Redesigning a minibinder for a GGDEF domain-containing protein

The target is a GGDEF domain-containing protein from the Microgenomates group.

Target sequence: MADTKTDLSYEAAREANIKIGGTEEGRKVLSDEKIGKSVLDTFEEVEKLKTESIRDVLTGLHNYGFLMKELEERTKDKDKKLALIWVDMDNFKQINDTFGHEAGNSVIRGVARVLTNKTRINTDGFVARYGGDEFVVVLPGYTDLESLKLRGEEIREAVSGTNFRVGQKEIRQTVSVGVGLWDGKETAEEFLERIDKAMYEAKNKGRDLVLEAK

Starting minibinder: GLSEKELREKRRKRIEKQRKALIKRAEKLIEILMAKAEKAKSRKEKEEIFSIIYRLQEDLHWLKNFKVQ

Structure prediction before any mutation:
Amino acid sequence: MADTKTDLSYEAAREANIKIGGTEEGRKVLSDEKIGKSVLDTFEEVEKLKTESIRDVLTGLHNYGFLMKELEERTKDKDKKLALIWVDMDNFKQINDTFGHEAGNSVIRGVARVLTNKTRINTDGFVARYGGDEFVVVLPGYTDLESLKLRGEEIREAVSGTNFRVGQKEIRQTVSVGVGLWDGKETAEEFLERIDKAMYEAKNKGRDLVLEAK
Amino acid sequence: GLSEKELREKRRKRIEKQRKALIKRAEKLIEILMAKAEKAKSRKEKEEIFSIIYRLQEDLHWLKNFKVQ
């Protein structure tokens, strides 16, 4: 779909780009209030779509789609050093059942904040919400399983030590955690499945635990 | 409630519908603005209209090349 008269190449469009969306001067030049409004609305809606395409609405974390695309790209380079931490909230359904979905959403946002604070050291790393009550932390540059396990334990402890306040209530939450290093050979899906199994085993062994993937 | 798979699919369909609508709107706006630029009475007016066209073309490029996940 490139190279039509109405479609500039990405490079040409970028070089010609002048920001007009926030200026009254641009609107006045059009001399048509409806066309001017439609232009500004289009700019705003595209920016909202760009944000929504990579972010989770509830938490502001990266979303599932972004996670999958990034892992697929990063696992194409066999020399890439890469680690995952899979975090799953323990007994989260019980929080919704006991305190309602608004409280559950508040706890999810709180856990997301704890994870973000614990992973801001690396500019290429990020936290994604996999879905519901599950999160995946992507850590480039990790080559030491022991340091990764300690990082997983720091996350577990930070969540368990947080009082999640929702109105007048204090809600406690633990997480079950799986960690592992990419082996340089497995696909993104295989890597995720391996770490997911470790996290699931942590739940089976009593929850509130960190286990390394085999 | 909806499963995680169903939620992802519902989101994907909504985004794809919005993407297609924005493509059509941007293409129509570019056509309209090209005609206005041809009728512009000053170089400054023409350049300002083209700056809007160029931004729309950049967004259109992104919209057409974006893959919904």
């Amino acid at each position: 779909m490139a190279d039509t008269k109405t479609d500039l190449s990405y490079e040409a469009a970028r070089e010609a780009n002048i920001k007009i969306g926030g200026t009254e001067e641009g609107r006045k030049v059009l001399s048509d209030e409806k066309i001017g409004k439609s232009v500004l609305d289009t700019f705003e809606e595209v920016e909202k779509l760009k944000t929504e395409s990579i972010r989770d609405v509830l938490t502001g974390l990266h979303n599932y789609g972004f996670l999958m695309k990034e892992l697929e790209e990063r696992t194409k380079d066999k020399d890439k050093k890469l680690a995952l931490i899979w975090v799953d909230m323990d007994n989260f359904k019980q929080i919704n059942d006991t305190f309602g979905h608004e409280a559950g959403n508040s706890v999810i946002r709180g856990v997301a904040r704890v994870l973000t604070n614990k992973t801001r050291i690396n500019t290429d790393g990020f936290v994604a919400r996999y879905g519901g009550d599950e999160f995946v932390v992507v850590l480039p540059g990790y080559t030491d399983l022991e340091s990764l396990k300690l990082r997983g334990e720091e996350i577990r402890e930070a969540v368990s030590g947080t009082n999640f306040r929702v109105g007048q209530k204090e809600i406690r939450q633990t997480v079950s955690v799986g960690v592992g290093l990419w082996d340089g050979k497995e696909t993104a899906e295989e890597f995720l499945e391996r770490i997911d199994k470790a996290m699931y085993e942590a739940k089976n062994k009593g929850r509130d635990l960190v286990l390394e993937a085999k | 409630g909806l499963s995680e798979k169903e939620l992802r699919e519902k989101r994907r369909k909504r985004i794809e519908k919005q993407r297609k609508a924005l493509i059509k709107r941007a293409e129509k706006l570019i056509e309209i603005l090209m005609a206005k630029a041809e009728k512009a009475k000053s170089r400054k007016e023409k350049e300002e209209i083209f700056s809007i066209i160029y931004r729309l073309q950049e967004d259109l490029h992104w919209l057409k090349n974006f893959k919904v996940q």

All structures and binding effects here are computed by a model rather than measured.

The first mutant carries S3→T, and its predicted binding is essentially unchanged. This position lies in the binder's N-terminal loop, where neither serine nor threonine makes lasting contact with the target. The starting sequence remains the working design.

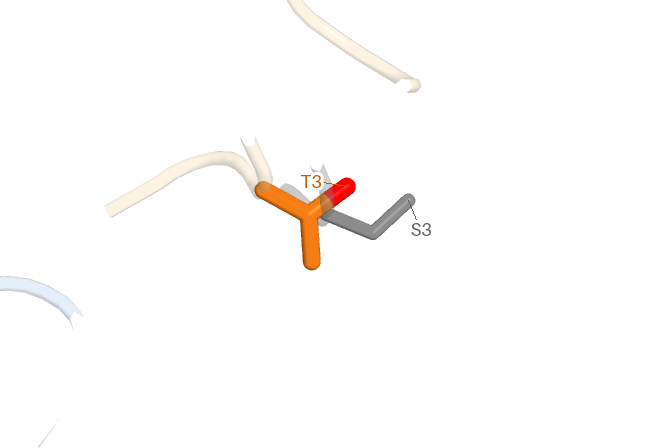
The binder's S3→T site, with the old side chain in gray and the new one in orange; target residues, blue in these close-ups, are too distant to appear. These views use one predicted model apiece and draw its polar contacts as dashes; the discussion ignores those that don't recur across predictions.

Pairing I52→T with H61→M, both in helix 2, has a neutral predicted effect. The binder's I52 rests against the target's hydrophobic I20, L30 and V39, while the smaller, more polar threonine reaches only V39. Position 61 stays out of contact either way. The contacts do not explain why the lost packing costs so little, and neither swap is kept.

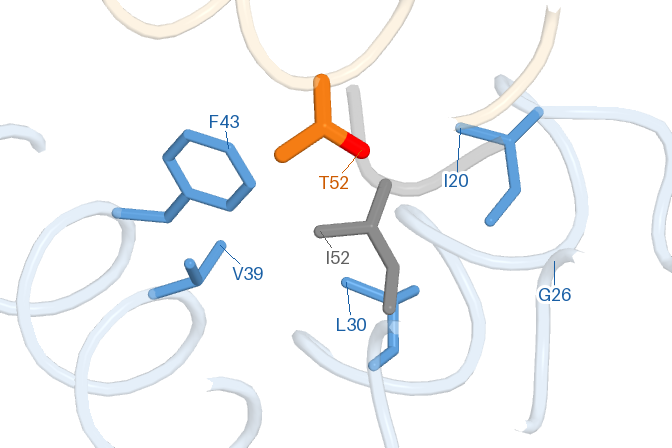
I52→T with the target's I20, G26, L30, V39 and F43.

With R11→H and R55→K, the mutant is predicted to bind more tightly. In helix 1, R11 hydrogen-bonds to the backbone of the target's E52, whereas histidine lies against V57 in a target loop. In helix 2, K55 keeps arginine's contact with the target's F43 but not its salt bridge to E47. The pose also shifts, bringing the binder's E4 against the target's L58 and into a salt bridge with R129, though also near the like-charged D56. The new seating may explain the gain, but this mutant cannot separate the swaps. Both enter the working design.

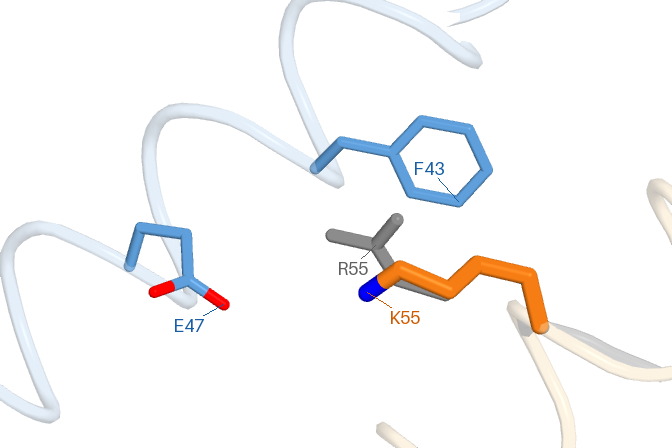
R55→K near the target's F43 and E47, with the old binder overlaid on the new pose.

Reversing one of them, K55→R, leaves predicted binding about where it was. Both long side chains lean on the target's F43, and a few contacts shuffle elsewhere along helix 2. Since arginine does as well as lysine here, the previous gain probably came from H11. The working design keeps K55.

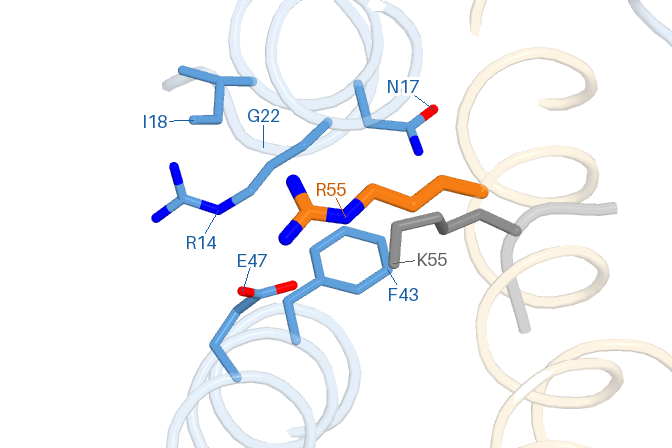
K55→R among target residues including N17, I18, F43 and E47.

F66→M is expected to make neither a stronger nor a weaker binder. In the binder's C-terminal loop, phenylalanine touches the target's S53, and methionine settles against L49 instead. One modest contact seems to substitute for another, and F66 stays.

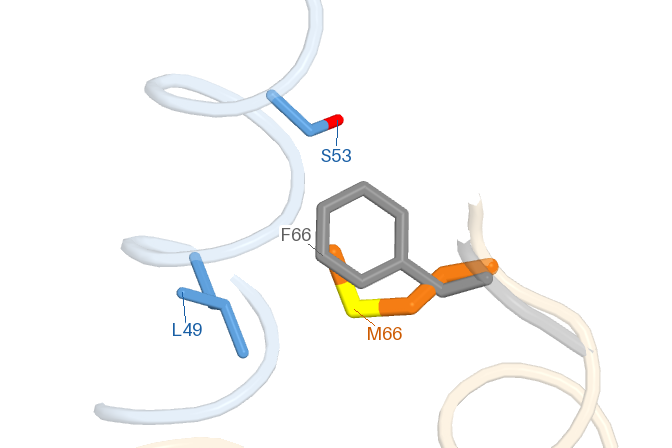
F66→M beside the target's L49 and S53.

The swap L7→I is predicted to strengthen binding. Leucine at this helix 1 position only grazes the target's V57 and L58, while isoleucine sits firmly against V57. The binder's N-terminus engages too: the L2 backbone hydrogen-bonds to the target's N105, and S3 meets H101. Helix 2 gives up contacts with the target's T23 and V29. Isoleucine branches closer to the backbone than leucine, which may fit V57 better and help seat the neighboring loop. I7 joins the working design.

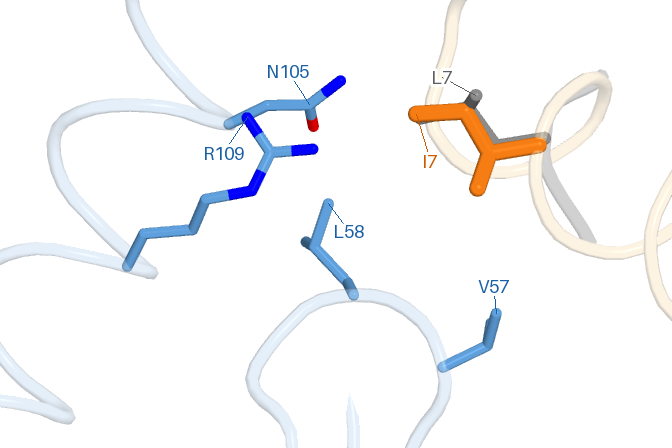
L7→I with the target's V57, L58, N105 and R109.

A mutant with I15→M and S51→N shows no clear change in predicted binding. In helix 1, methionine extends isoleucine's contact with the target's L49 to E52 and S53. In helix 2, asparagine loses serine's faint touch on the target's A13. Elsewhere, the binder's K44 and E48 reach the target's E25, and I52 regains V29. The extra contacts bring no evident benefit, so both swaps are dropped.

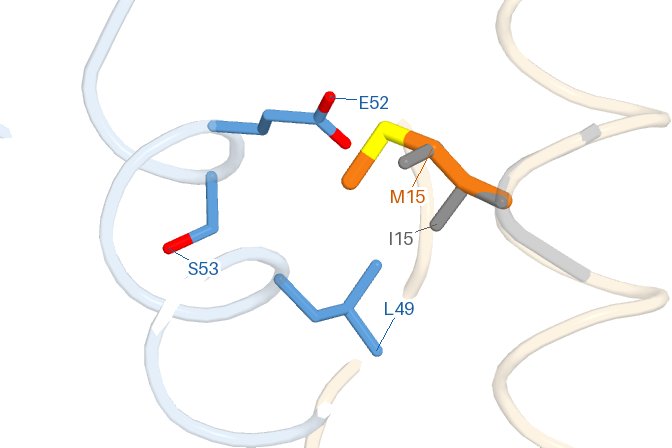
I15→M alongside the target's L49, E52 and S53.

For E4→Y, the predicted effect is negative. The glutamate, early in helix 1, touches the target's L58 and forms a salt bridge with R129, despite sitting near D56. Tyrosine hydrogen-bonds to D56 and lies against R129, but cannot pair with its charge. The binder's R8 also loses its salt bridge to D56 and its contact with V57. The charge pairs around this target loop appear to be worth more than relief from like-charge repulsion, and E4 is retained.

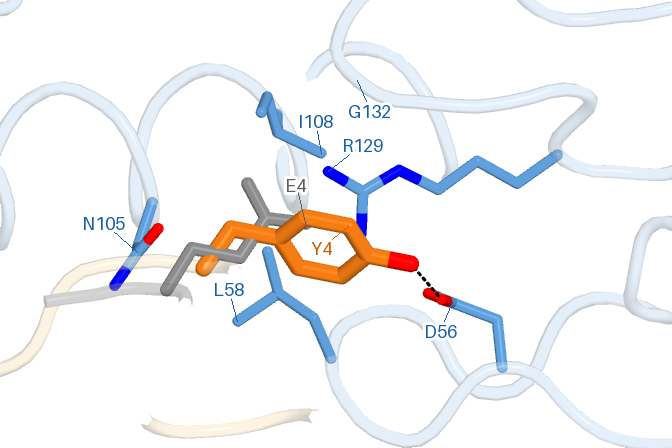
E4→Y surrounded by target residues including D56, L58 and R129.

E47→I makes little difference to predicted binding. Neither side chain at this helix 2 position holds a contact with the target, which probably explains why trading a charge for a hydrophobic group goes unnoticed. The swap is not kept.

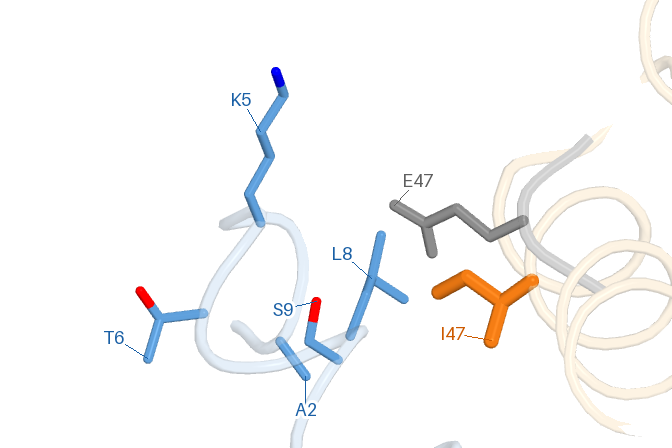
The binder's E47→I swap, with the target's A2, K5, T6, L8 and S9.

Combining S3→Q with F66→M is predicted to destabilize the complex. Serine 3 rests on the target's H101, while the longer glutamine hydrogen-bonds to E102. M66 again trades the target's S53 for L49. Helix 2 gains contacts around the target's E25, but the binder's L2 loses its bond to N105, and E4 leaves L58. Because F66→M was neutral in an earlier design, the likelier cause is glutamine unsettling the N-terminus. Neither swap goes forward.

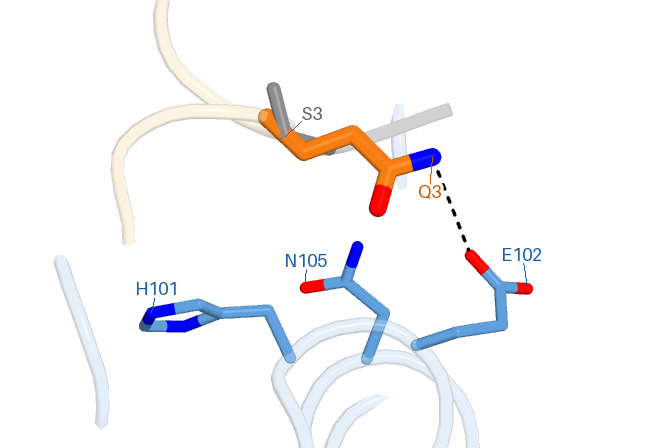
S3→Q near the target's H101, E102 and N105.

The mutant carrying H11→K and R19→M is predicted to bind far more weakly. Lysine abandons histidine's contact with the target's V57 and hydrogen-bonds to the E52 backbone, as the original arginine did. Position 19, also in helix 1, only brushes the target's L49 before and after. The pose shifts, and the binder's L2 and S3 come away from N105 and H101. Position 11 is the more plausible culprit, though the swaps are not separated. The working design stands.

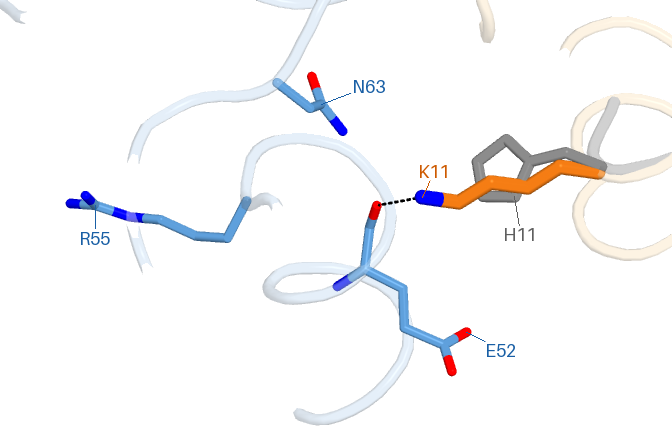
H11→K with the target's E52, R55 and N63, the old binder superimposed on the new pose.

When H11→K is paired with W62→F, the predicted effect is strongly negative. This time lysine keeps touching the target's V57 while bonding to the backbone of its E52 and R55. In helix 2, tryptophan covers the target's L49 and K50, and phenylalanine covers V46 and K50. The binder again loses its N-terminal contacts with N105 and H101, along with the salt bridge from R8 to D56. Two large losses sharing K11 point toward the lysine, and both swaps are discarded.

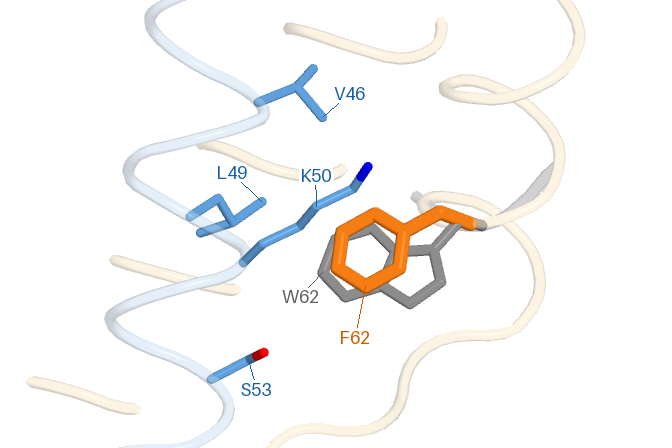
W62→F against the target's V46, L49, K50 and S53.

On its own, H11→M is expected to give a weaker binder. Methionine contacts the target's V57 just as histidine does, yet the binder's L2 and S3 again let go of N105 and H101. Touching V57 is evidently not enough. Histidine's compact ring may position helix 1 in a way that flexible methionine, lysine and arginine do not. H11 stays.

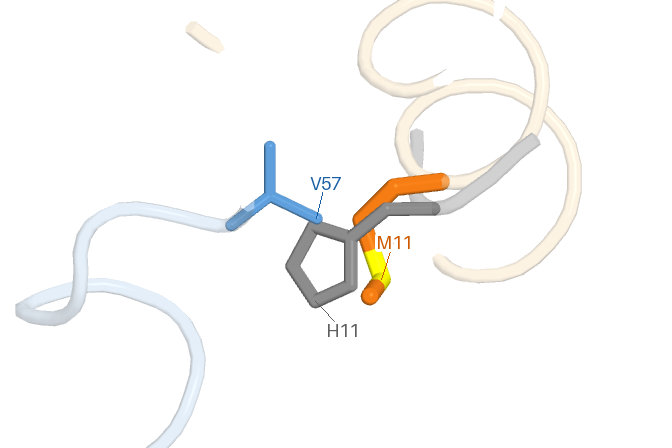
H11→M next to the target's V57.

Together, I7→Y and R25→L are predicted to weaken binding sharply. Tyrosine still meets the target's V57, though with a much bulkier side chain. Farther along helix 1, R25 hydrogen-bonds to the target's T42 and forms a salt bridge with E45, while leucine can do neither and merely skims T42. Losing these polar links is a plausible cause, but a poor fit at position 7 could contribute. Neither swap is adopted.

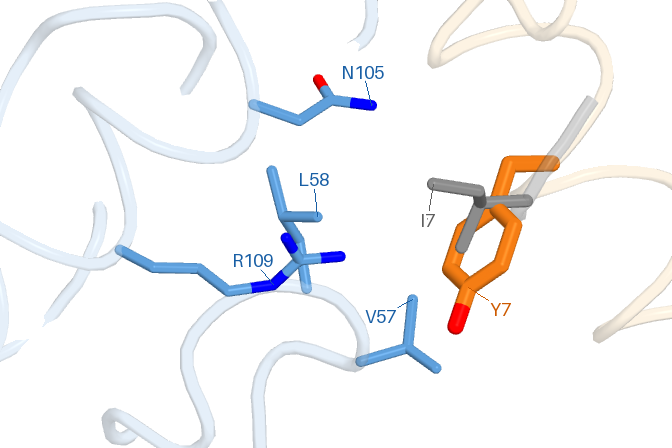
I7→Y with the target's V57, L58, N105 and R109.

I49→V with W62→F leaves the predicted stability of the complex about the same. Shortening the binder's I49 removes its contact with the target's V29, while F62 spans the target's V46, L49 and K50. A smaller aromatic ring seems adequate here, which adds to the case against lysine in the earlier H11→K and W62→F pair. The working design is unchanged.

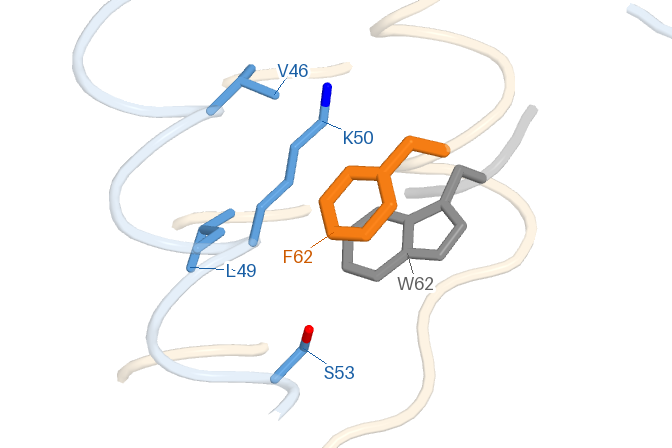
W62→F beside the target's V46, L49, K50 and S53.

For S3→T together with K46→V, the predicted effect is positive. Threonine keeps serine's contact with the target's H101, and the binder's position 46, in helix 2, has no lasting contact as either residue. Nearby, the binder's K44 and E48 reach the target's E25, and I52 picks up V29, but those contacts also appeared in a neutral mutant. Threonine may matter now that the N-terminus touches the target, or valine may act indirectly; the contacts do not settle it. Both swaps are carried forward.

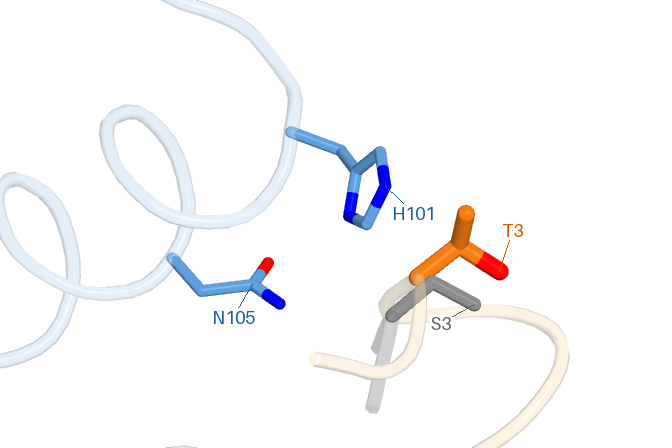
S3→T near the target's H101 and N105.

The mutant with G1→K and F66→Y is predicted to bind more weakly. The G1 backbone hydrogen-bonds to the target's E102, whereas lysine makes no lasting contact. In the opposite terminal loop, tyrosine keeps the target's S53 but loses L49, which F66 also touches in this design. The pose shifts: the binder's E4 and R8 move to the target's G131, Y64 and Y130, much as in the starting design, while L2 and T3 leave N105 and H101. That release may explain the loss, but neither swap can be singled out, and neither is kept.

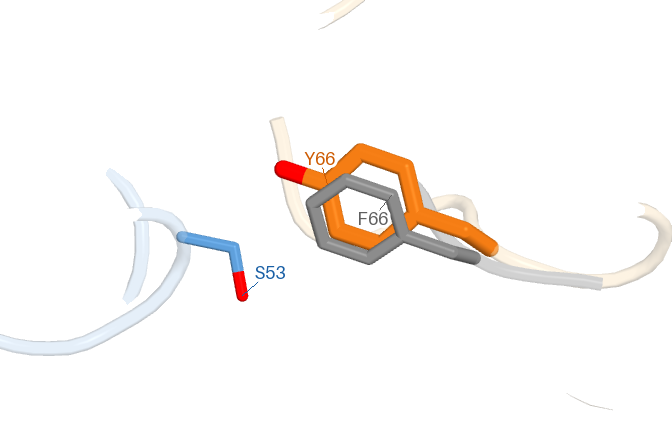
F66→Y by the target's S53, with the old binder overlaid on the new pose.

The best design therefore carries S3→T, L7→I, R11→H, K46→V and R55→K. It is predicted to bind far more tightly than the starting minibinder, and its interface is modelled with confidence.

Final sequence: GLTEKEIREKHRKRIEKQRKALIKRAEKLIEILMAKAEKAKSRKEVEEIFSIIYKLQEDLHWLKNFKVQ

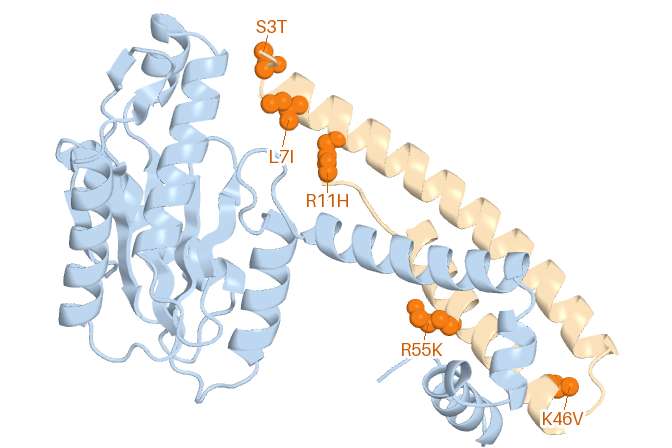
The whole final complex, with the target in pale blue, the binder in pale orange and the side chains that differ from the start as orange spheres.

Against this target, the predictions favor a binder whose first helix sits closely on the loop from D56 to L58. That means isoleucine at binder position 7 and histidine at 11, both against the target's V57, with acidic E4 paired to the target's R129 and basic R8 to D56. They also favor a short N-terminal side chain such as T3 against the target's H101, with the backbone of G1 and L2 bonded to E102 and N105. Most mutants predicted to be weaker lose part of this N-terminal hold.

Along the target's long helix, the favored design pairs the binder's R14, R25 and D59 with the target's E52, E45 and K50. Hydrophobic binder residues, including I15, L22, L29, I52 and L56, cover the target's V39, F43, V46 and L49. There is some latitude here: position 55 accepts lysine or arginine, 62 tryptophan or phenylalanine, and 66 phenylalanine or methionine, while added contacts at 15 bring no evident gain.

The predictions argue against long, flexible side chains at binder position 11 and against trading the acid at 4 for tyrosine. Less certainly, since these were tested only in pairs, they disfavor lysine at 1, glutamine at 3, tyrosine at 7 or 66, and leucine in place of R25.